# Nanobody mutations at the surface of a DUF2384 protein

The target is a DUF2384 domain-containing protein from Alphaproteobacteria.

Target sequence: MSAAKSVAAAVSGSIDTAQTRDALEIFSEIAEHWGLSTDQQINLLGSPARSTFFKWKKEGGTLPADTQERLSHIYSIYKALEILLPDTSVADGWMKRSNRAFAGESALERALTGLSGVYEVRRYLDAQRG

Starting nanobody, numbered sequentially along its chain: QVQLQESGGGLVQAGGSLRLSCAASGTIFSINYMGWYRQAPGKERELVAGITDDGMTAYADSVKSRFTISRDNAKNTVYLQMNSLKPEDTAVYYCAANLLPRSKKFYWGQGTQVTVSS

Structure prediction before any mutation:
Amino acid sequence: MSAAKSVAAAVSGSIDTAQTRDALEIFSEIAEHWGLSTDQQINLLGSPARSTFFKWKKEGGTLPADTQERLSHIYSIYKALEILLPDTSVADGWMKRSNRAFAGESALERALTGLSGVYEVRRYLDAQRG
Amino acid sequence: QVQLQESGGGLVQAGGSLRLSCAASGTIFSINYMGWYRQAPGKERELVAGITDDGMTAYADSVKSRFTISRDNAKNTVYLQMNSLKPEDTAVYYCAANLLPRSKKFYWGQGTQVTVSS
Repeated sequence: MSAAKSVAAAVSGSIDTAQTRDALEIFSEIAEHWGLSTDQQINLLGSPARSTFFKWKKEGGTLPADTQERLSHIYSIYKALEILLPDTSVADGWMKRSNRAFAGESALERALTGLSGVYEVRRYLDAQRG
Repeated sequence: QVQLQESGGGLVQAGGSLRLSCAASGTIFSINYMGWYRQAPGKERELVAGITDDGMTAYADSVKSRFTISRDNAKNTVYLQMNSLKPEDTAVYYCAANLLPRSKKFYWGQGTQVTVSS
């Protein structure tokens, strides 16, 4: 098992069991703030089997590179929203709100289409920060 | 697991200075917030100073002007420069961190004793 992947920095290789649990705890906290269902959470992490998702949360495990990239984007989206939207309820609700930037869909609907959709949401928010 | 390693505590006479350090390791996420807290015998743990990864700081009123918190991102380390120390500053000083804004989960160091004699 090689070095853990940082949300703020690119890290090649896999992360260990304890680092997987920490990553999933952070994701679960974000998911709680955004009010995401279990199915939405699974989708955002790359559609692992449901048993795999709960195993990751409870015991850890090896995260695929795709899932690590998704976590990096999701963490960055959350931080961007905290910077851009000082009102907590507005920041937490933003992912589900319909949005002209996404053709009337919500940012969450866009993110649920796949990794490219998650990246589109991150890119949009990065542009708003300047 | 996130690990926080404090150093720099010790015994110093009133009016003296100490510099505390806390190095963070063991996470795939950038650290959002690091801070220093202290607990004197018989008292509750209290905030001393905190700093975010983009450099915003906060200080307890009792240490403002005397203490300075800073961060070295290259070393993944936070510092507390403590000047004009008073006997009332005697406490165990703890480093704390969280990884996410508004997170309920904090990581704590083991603490370092600071003793200021008159």

All structures and binding outcomes here are predictions from a model, and none has been measured experimentally.

## The CDR1 and CDR3 loops

How does T27E+I28V+S30G+K105E, spanning CDR1 and CDR3, compare with the starting nanobody?

Result: The mutant is a poorer predicted binder and cannot be placed reliably on the target. Originally, the binder's Thr27 grazes target Gln19, Ile28 rests against Ile15 and Ala23, the Ser30 backbone hydrogen-bonds to Tyr75, and Lys105 forms a salt bridge with Glu25. Reversing that lysine's charge could cause repulsion, but no mutation can be blamed individually.

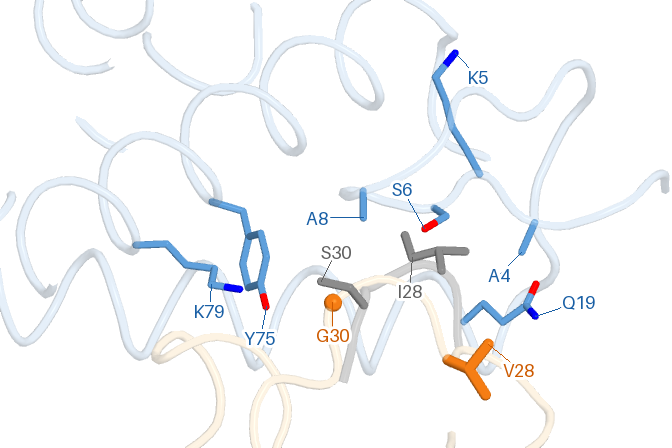
I28V and S30G laid onto the earlier pose near target Gln19 and Tyr75, with old side chains gray, new ones orange and target residues blue. Throughout, dashed lines are the polar contacts of just the one model drawn; only those that persist from model to model count as bonds in the text.

What does P101L do in CDR3?

Result: The modelled interface is about as good as before, so proline stays. The binder's Pro101 lies against target Tyr78, Lys79 and Glu82, with a backbone hydrogen bond to Tyr78. Leucine makes no lasting contact, though a new hydrogen bond from binder Ser30 to target Lys79 may compensate.

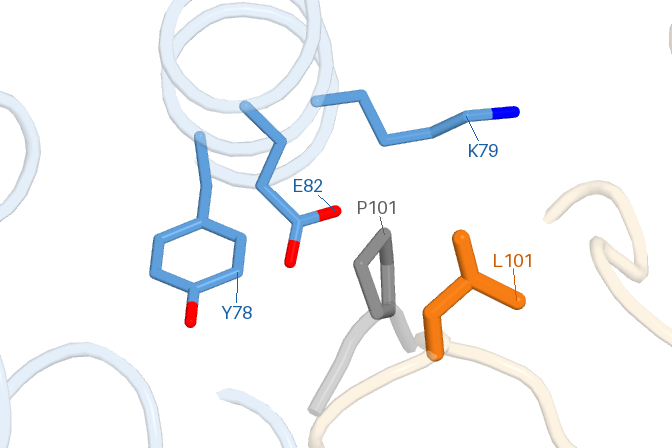
P101L beside target Tyr78, Lys79 and Glu82.

What follows from S30T in CDR1?

Result: Predicted binding is essentially unchanged. Threonine keeps serine's backbone hydrogen bond to target Tyr75 and adds a hydrogen bond to target Ser6, to no evident benefit. The mutation is not kept.

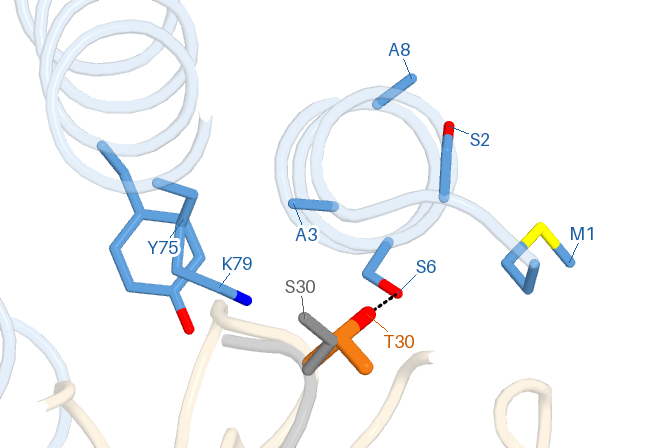
S30T with target Ser6 and Tyr75.

And S30V, which has no hydroxyl?

Result: This mutant is neither a better nor a poorer predicted binder, and is also set aside. The pose shifts, but the backbone bond to target Tyr75 survives, suggesting that serine's hydroxyl is dispensable.

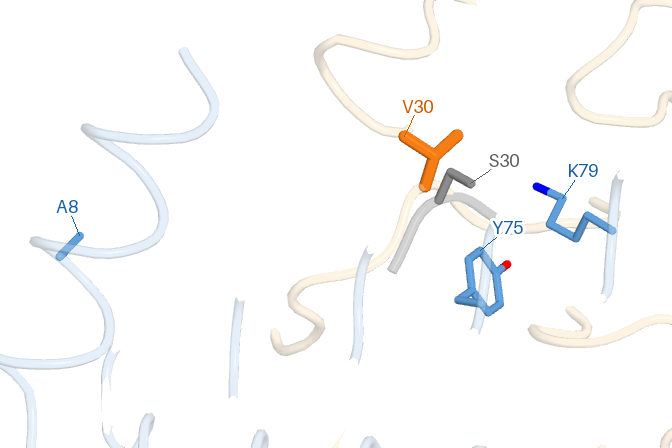
S30V near target Tyr75 and Lys79.

How does R102L affect the CDR3 side of the interface?

Result: The modelled interface deteriorates, and the starting nanobody remains the best design so far. Its Arg102 forms salt bridges with target Glu82 and Asp92, hydrogen-bonds to Tyr78 and touches Thr88. Leucine offers neither charge nor a side-chain hydrogen bond donor, which probably explains why the mutant finds no dependable pose.

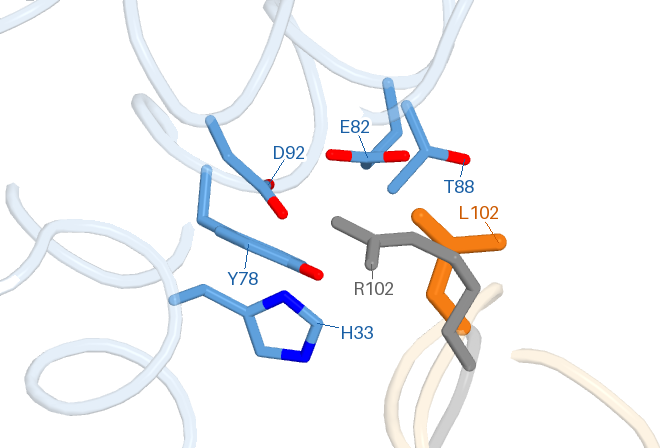
R102L among target Tyr78, Glu82, Thr88 and Asp92.

## CDR1 against the target's helices

What happens with S30P?

Result: The mutant is a much better predicted binder and becomes the best design so far. The binder's Pro30 retains the backbone bond to target Tyr75 and also nestles against that residue, while binder Asn32 gains a hydrogen bond to target Lys79. Proline's ring may both supply nonpolar contact and stiffen the loop in a way that serine, threonine and valine cannot.

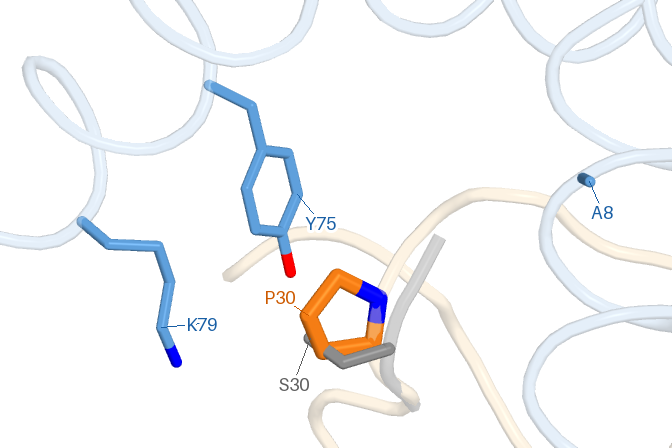
S30P beside target Tyr75 and Lys79.

With Pro30 in place, what does I28M do?

Result: The modelled interface improves, and Met28 is carried forward. In the preceding design, the binder's Ile28 leans on target Ile15. Methionine instead reaches Ala23, Gln68 and Leu71, plausibly because its longer, flexible chain follows this surface more easily.

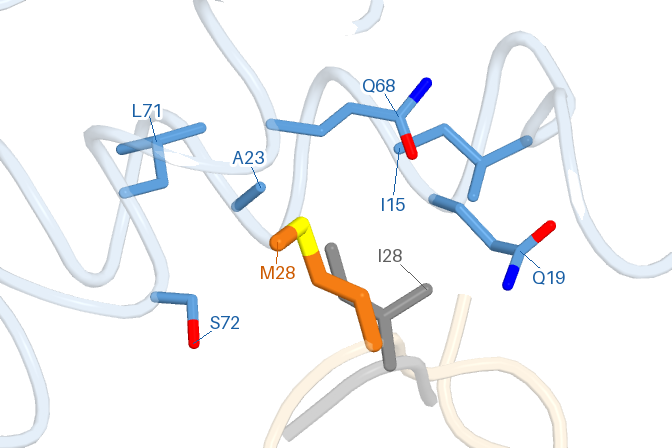
I28M among target Ile15, Ala23, Gln68 and Leu71.

How does the neighboring mutation F29W fare?

Result: It yields a poorer predicted binder and is not kept here. Tryptophan touches the same target residues as phenylalanine: Ala23, Ile26, Leu71 and Tyr75. The larger ring finds no new partner, but the contacts do not explain the decline.

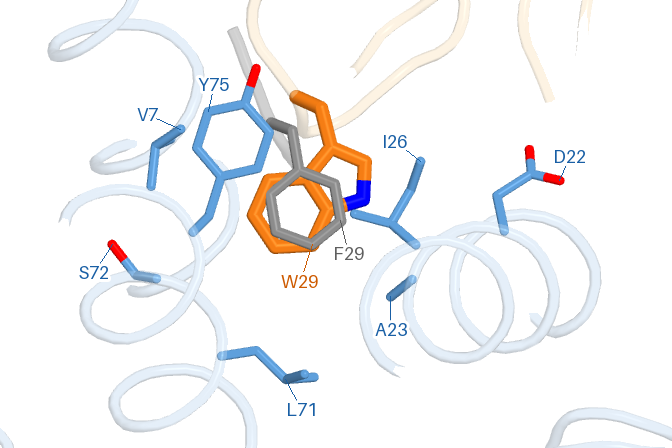
F29W with target Ala23, Ile26, Leu71 and Tyr75.

What is the effect of P30H?

Result: The modelled interface deteriorates, so proline stays. Histidine preserves the backbone bond to target Tyr75 but loses proline's snug contact with that residue. This supports the idea that the backbone bond alone does not account for proline's advantage.

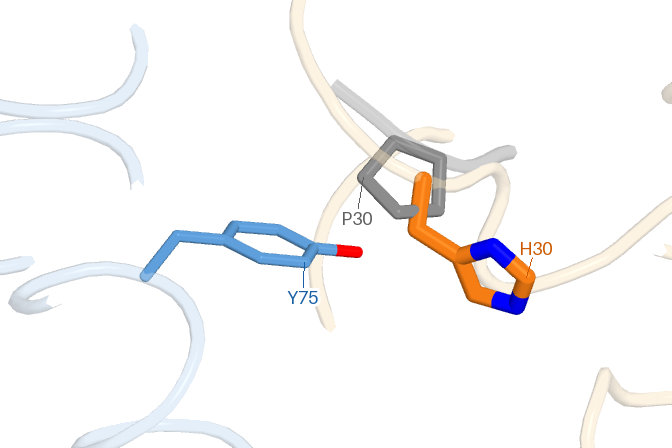
P30H next to target Tyr75.

## The surface around target Ile26

What does L99Y do in CDR3?

Result: The mutant is a far poorer predicted binder and is dropped. Like leucine, the binder's Tyr99 contacts target Ile26 and makes a backbone hydrogen bond to Tyr75. Elsewhere, binder Tyr107 gains a hydrogen bond to target Asp22, but binder Asn32 loses Lys79 and Pro101 loses Tyr78. The bulkier ring may displace its neighbors in this setting.

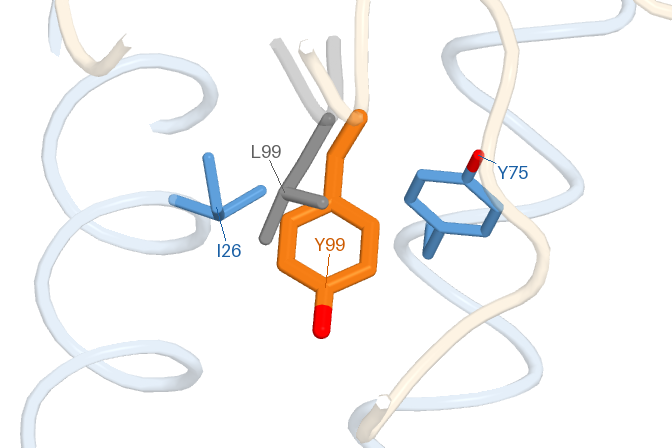
L99Y with target Ile26 and Tyr75.

How does F29W+M56T+L99Y+L100I, touching every CDR, compare with the best design so far?

Result: The modelled interface improves greatly, and all four mutations are carried forward. The binder's Trp29 keeps phenylalanine's partners, adds target Ile15 and Ser72, and hydrogen-bonds to Ser72. Tyr99 stays on target Ile26 but loses the backbone bond to Tyr75. Ile100 covers target Ile26, Ile30, Tyr75 and Tyr78 as leucine does, without touching Glu29. Position 56 in CDR2 has no persistent contact either way.

F29W and L99Y each hurt alone, so their effects appear to depend on the surrounding residues. Slimming or reshaping a neighbor might make room for the rings, but this mutant cannot assign the credit.

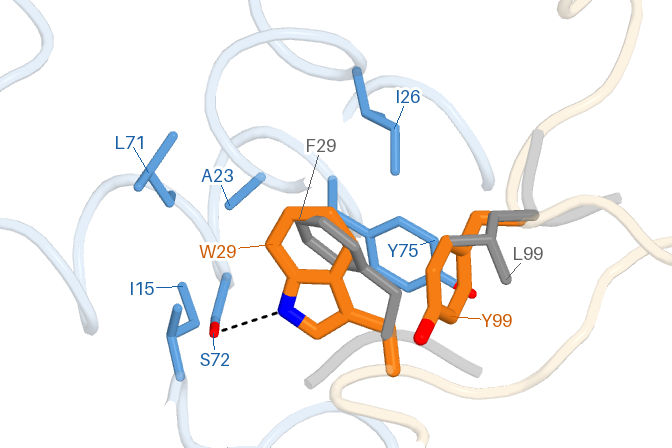
F29W and L99Y with target Ile15, Ile26, Ser72 and Tyr75.

In this new background, what does the reversal W29F do?

Result: It gives a poorer predicted binder, so tryptophan stays. Phenylalanine gives up target Ile15 and Ser72, including the hydrogen bond that its ring cannot donate. Binder Gly26 also loses target Gln19, and binder Met28 and Lys105 lose Asp22. Tryptophan thus seems to help when it is positioned to reach Ser72 and Ile15.

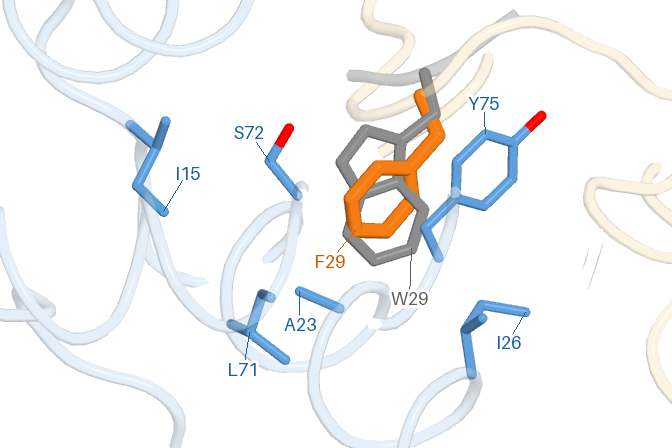
W29F among target Ile15, Leu71, Ser72 and Tyr75.

## Polar contacts around target Asp22 and Lys79

What comes of N32E+D53Y+Y99R+K105H, spread across the CDRs?

Result: The modelled interface deteriorates sharply, and the mutant is discarded. The binder's Asn32 hydrogen bond and Asp53 salt bridge to target Lys79 dwindle to glancing contacts. Arg99 remains on target Ile26 and pairs with Asp22 and Glu25, but His105 abandons lysine's salt bridges to those same acids and only brushes Glu29. The losses probably outweigh the gains, though their individual shares are unknown.

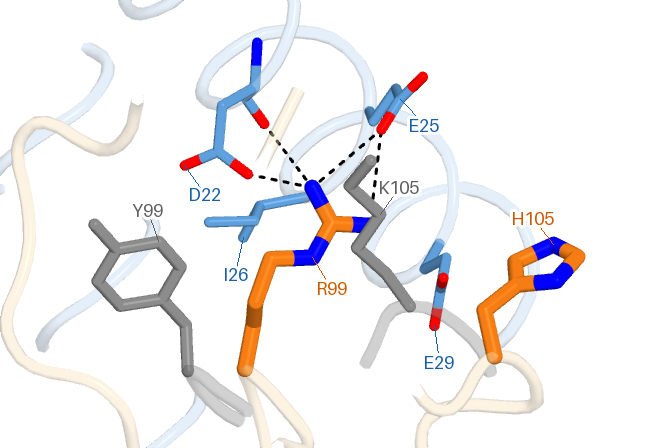
Y99R and K105H near target Asp22, Glu25, Ile26 and Glu29.

How does G26R+D53S+P101S+Y107K, also spread across the CDRs, perform?

Result: This is a much poorer predicted binder, with no trustworthy pose, and it is not kept. In the best design so far, the binder's Gly26 backbone bonds to target Gln19, Asp53 pairs with Lys79, Pro101 sits against Tyr78 and Glu82, and Tyr107 hydrogen-bonds to Asp22. Any of these mutations, or their combination, could be responsible.

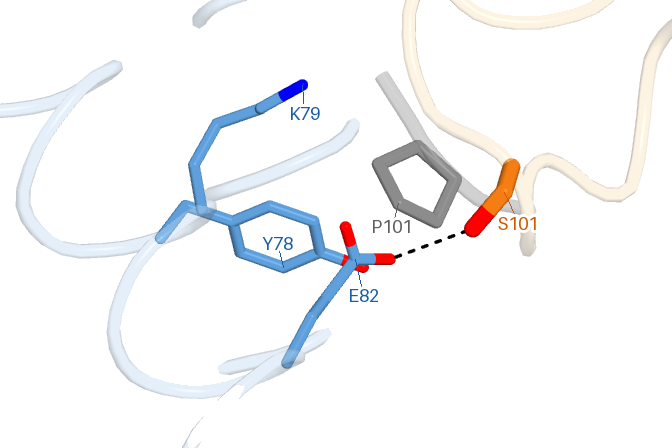
P101S beside target Tyr78, Lys79 and Glu82.

What does Y99R do by itself?

Result: The modelled interface deteriorates severely, so tyrosine stays. Arginine keeps the contact with target Ile26 and adds a salt bridge to Asp22. Despite new bonds from binder Gln1 and Thr27, binder Gly26 loses target Gln19, and Met28 loses both Gln19 and Asp22. The new charge pair may come at the cost of CDR1's fit.

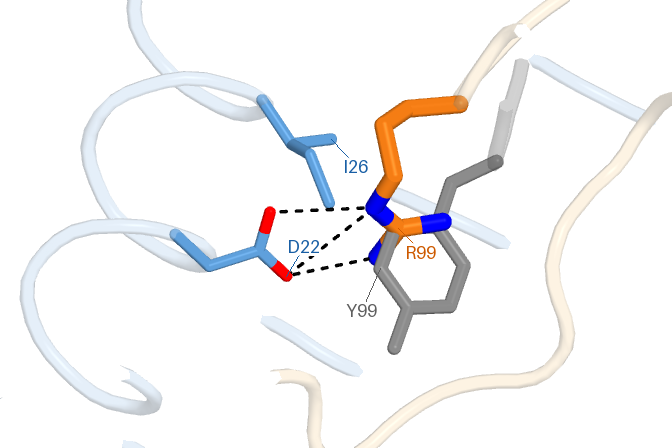
Y99R with target Asp22 and Ile26.

What about Y107T in CDR3?

Result: The mutant is a far poorer predicted binder and is not adopted. The binder's Tyr107 both lies against target Asp22 and hydrogen-bonds to it, whereas threonine, presumably too short, holds no contact. Binder Val2 gains a backbone bond to Asp22, but Met28 loses that residue and Trp29 loses its hydrogen bond to target Ser72.

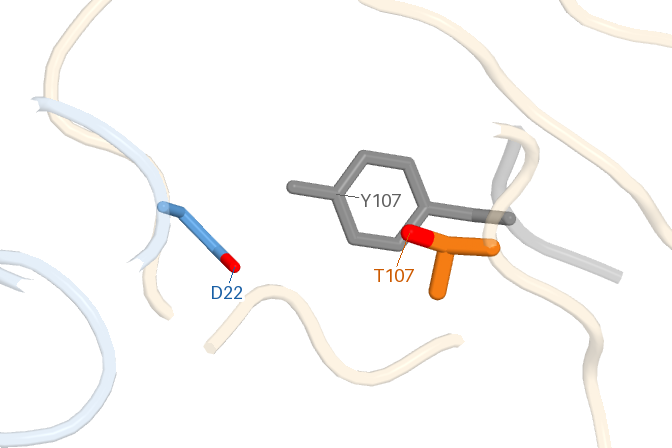
Y107T near target Asp22.

## What this target wants from a binder

The best design overall carries I28M+F29W+S30P+M56T+L99Y+L100I. It is a far better predicted binder than the starting nanobody, and its interface is modelled with confidence.

Final sequence: QVQLQESGGGLVQAGGSLRLSCAASGTMWPINYMGWYRQAPGKERELVAGITDDGTTAYADSVKSRFTISRDNAKNTVYLQMNSLKPEDTAVYYCAANYIPRSKKFYWGQGTQVTVSS

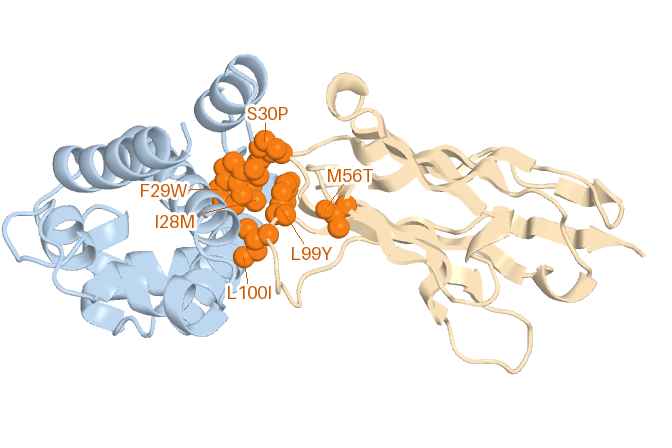
The whole final complex, with the target pale blue, the binder pale orange and side chains that differ from the start as orange spheres.

The predictions favor a largely nonpolar core. In CDR1, that means flexible Met28 near target Ile15 and Ala23, Trp29 reaching Ser72, and rigid Pro30 against Tyr75. In CDR3, Tyr99 and Ile100 cover target Ile26, with Ile100 extending to Tyr75 and Tyr78, although neither is shown individually to beat the original leucine.

Around this core, the predictions favor complementary polar groups: binder Arg102 for target Glu82 and Asp92, and the long reach of Tyr107 for Asp22. Binder Lys105 pairs with target Asp22 and Glu25, while Asn32 and Asp53 hold target Lys79, but these positions are changed only in combinations.

The predictions argue against leucine at binder position 102, threonine at 107, histidine at 30 and arginine at 99, even though that arginine adds a salt bridge. Larger aromatic rings at 29 and 99 are favored only in the combined mutant, so they should be judged together with their neighbors.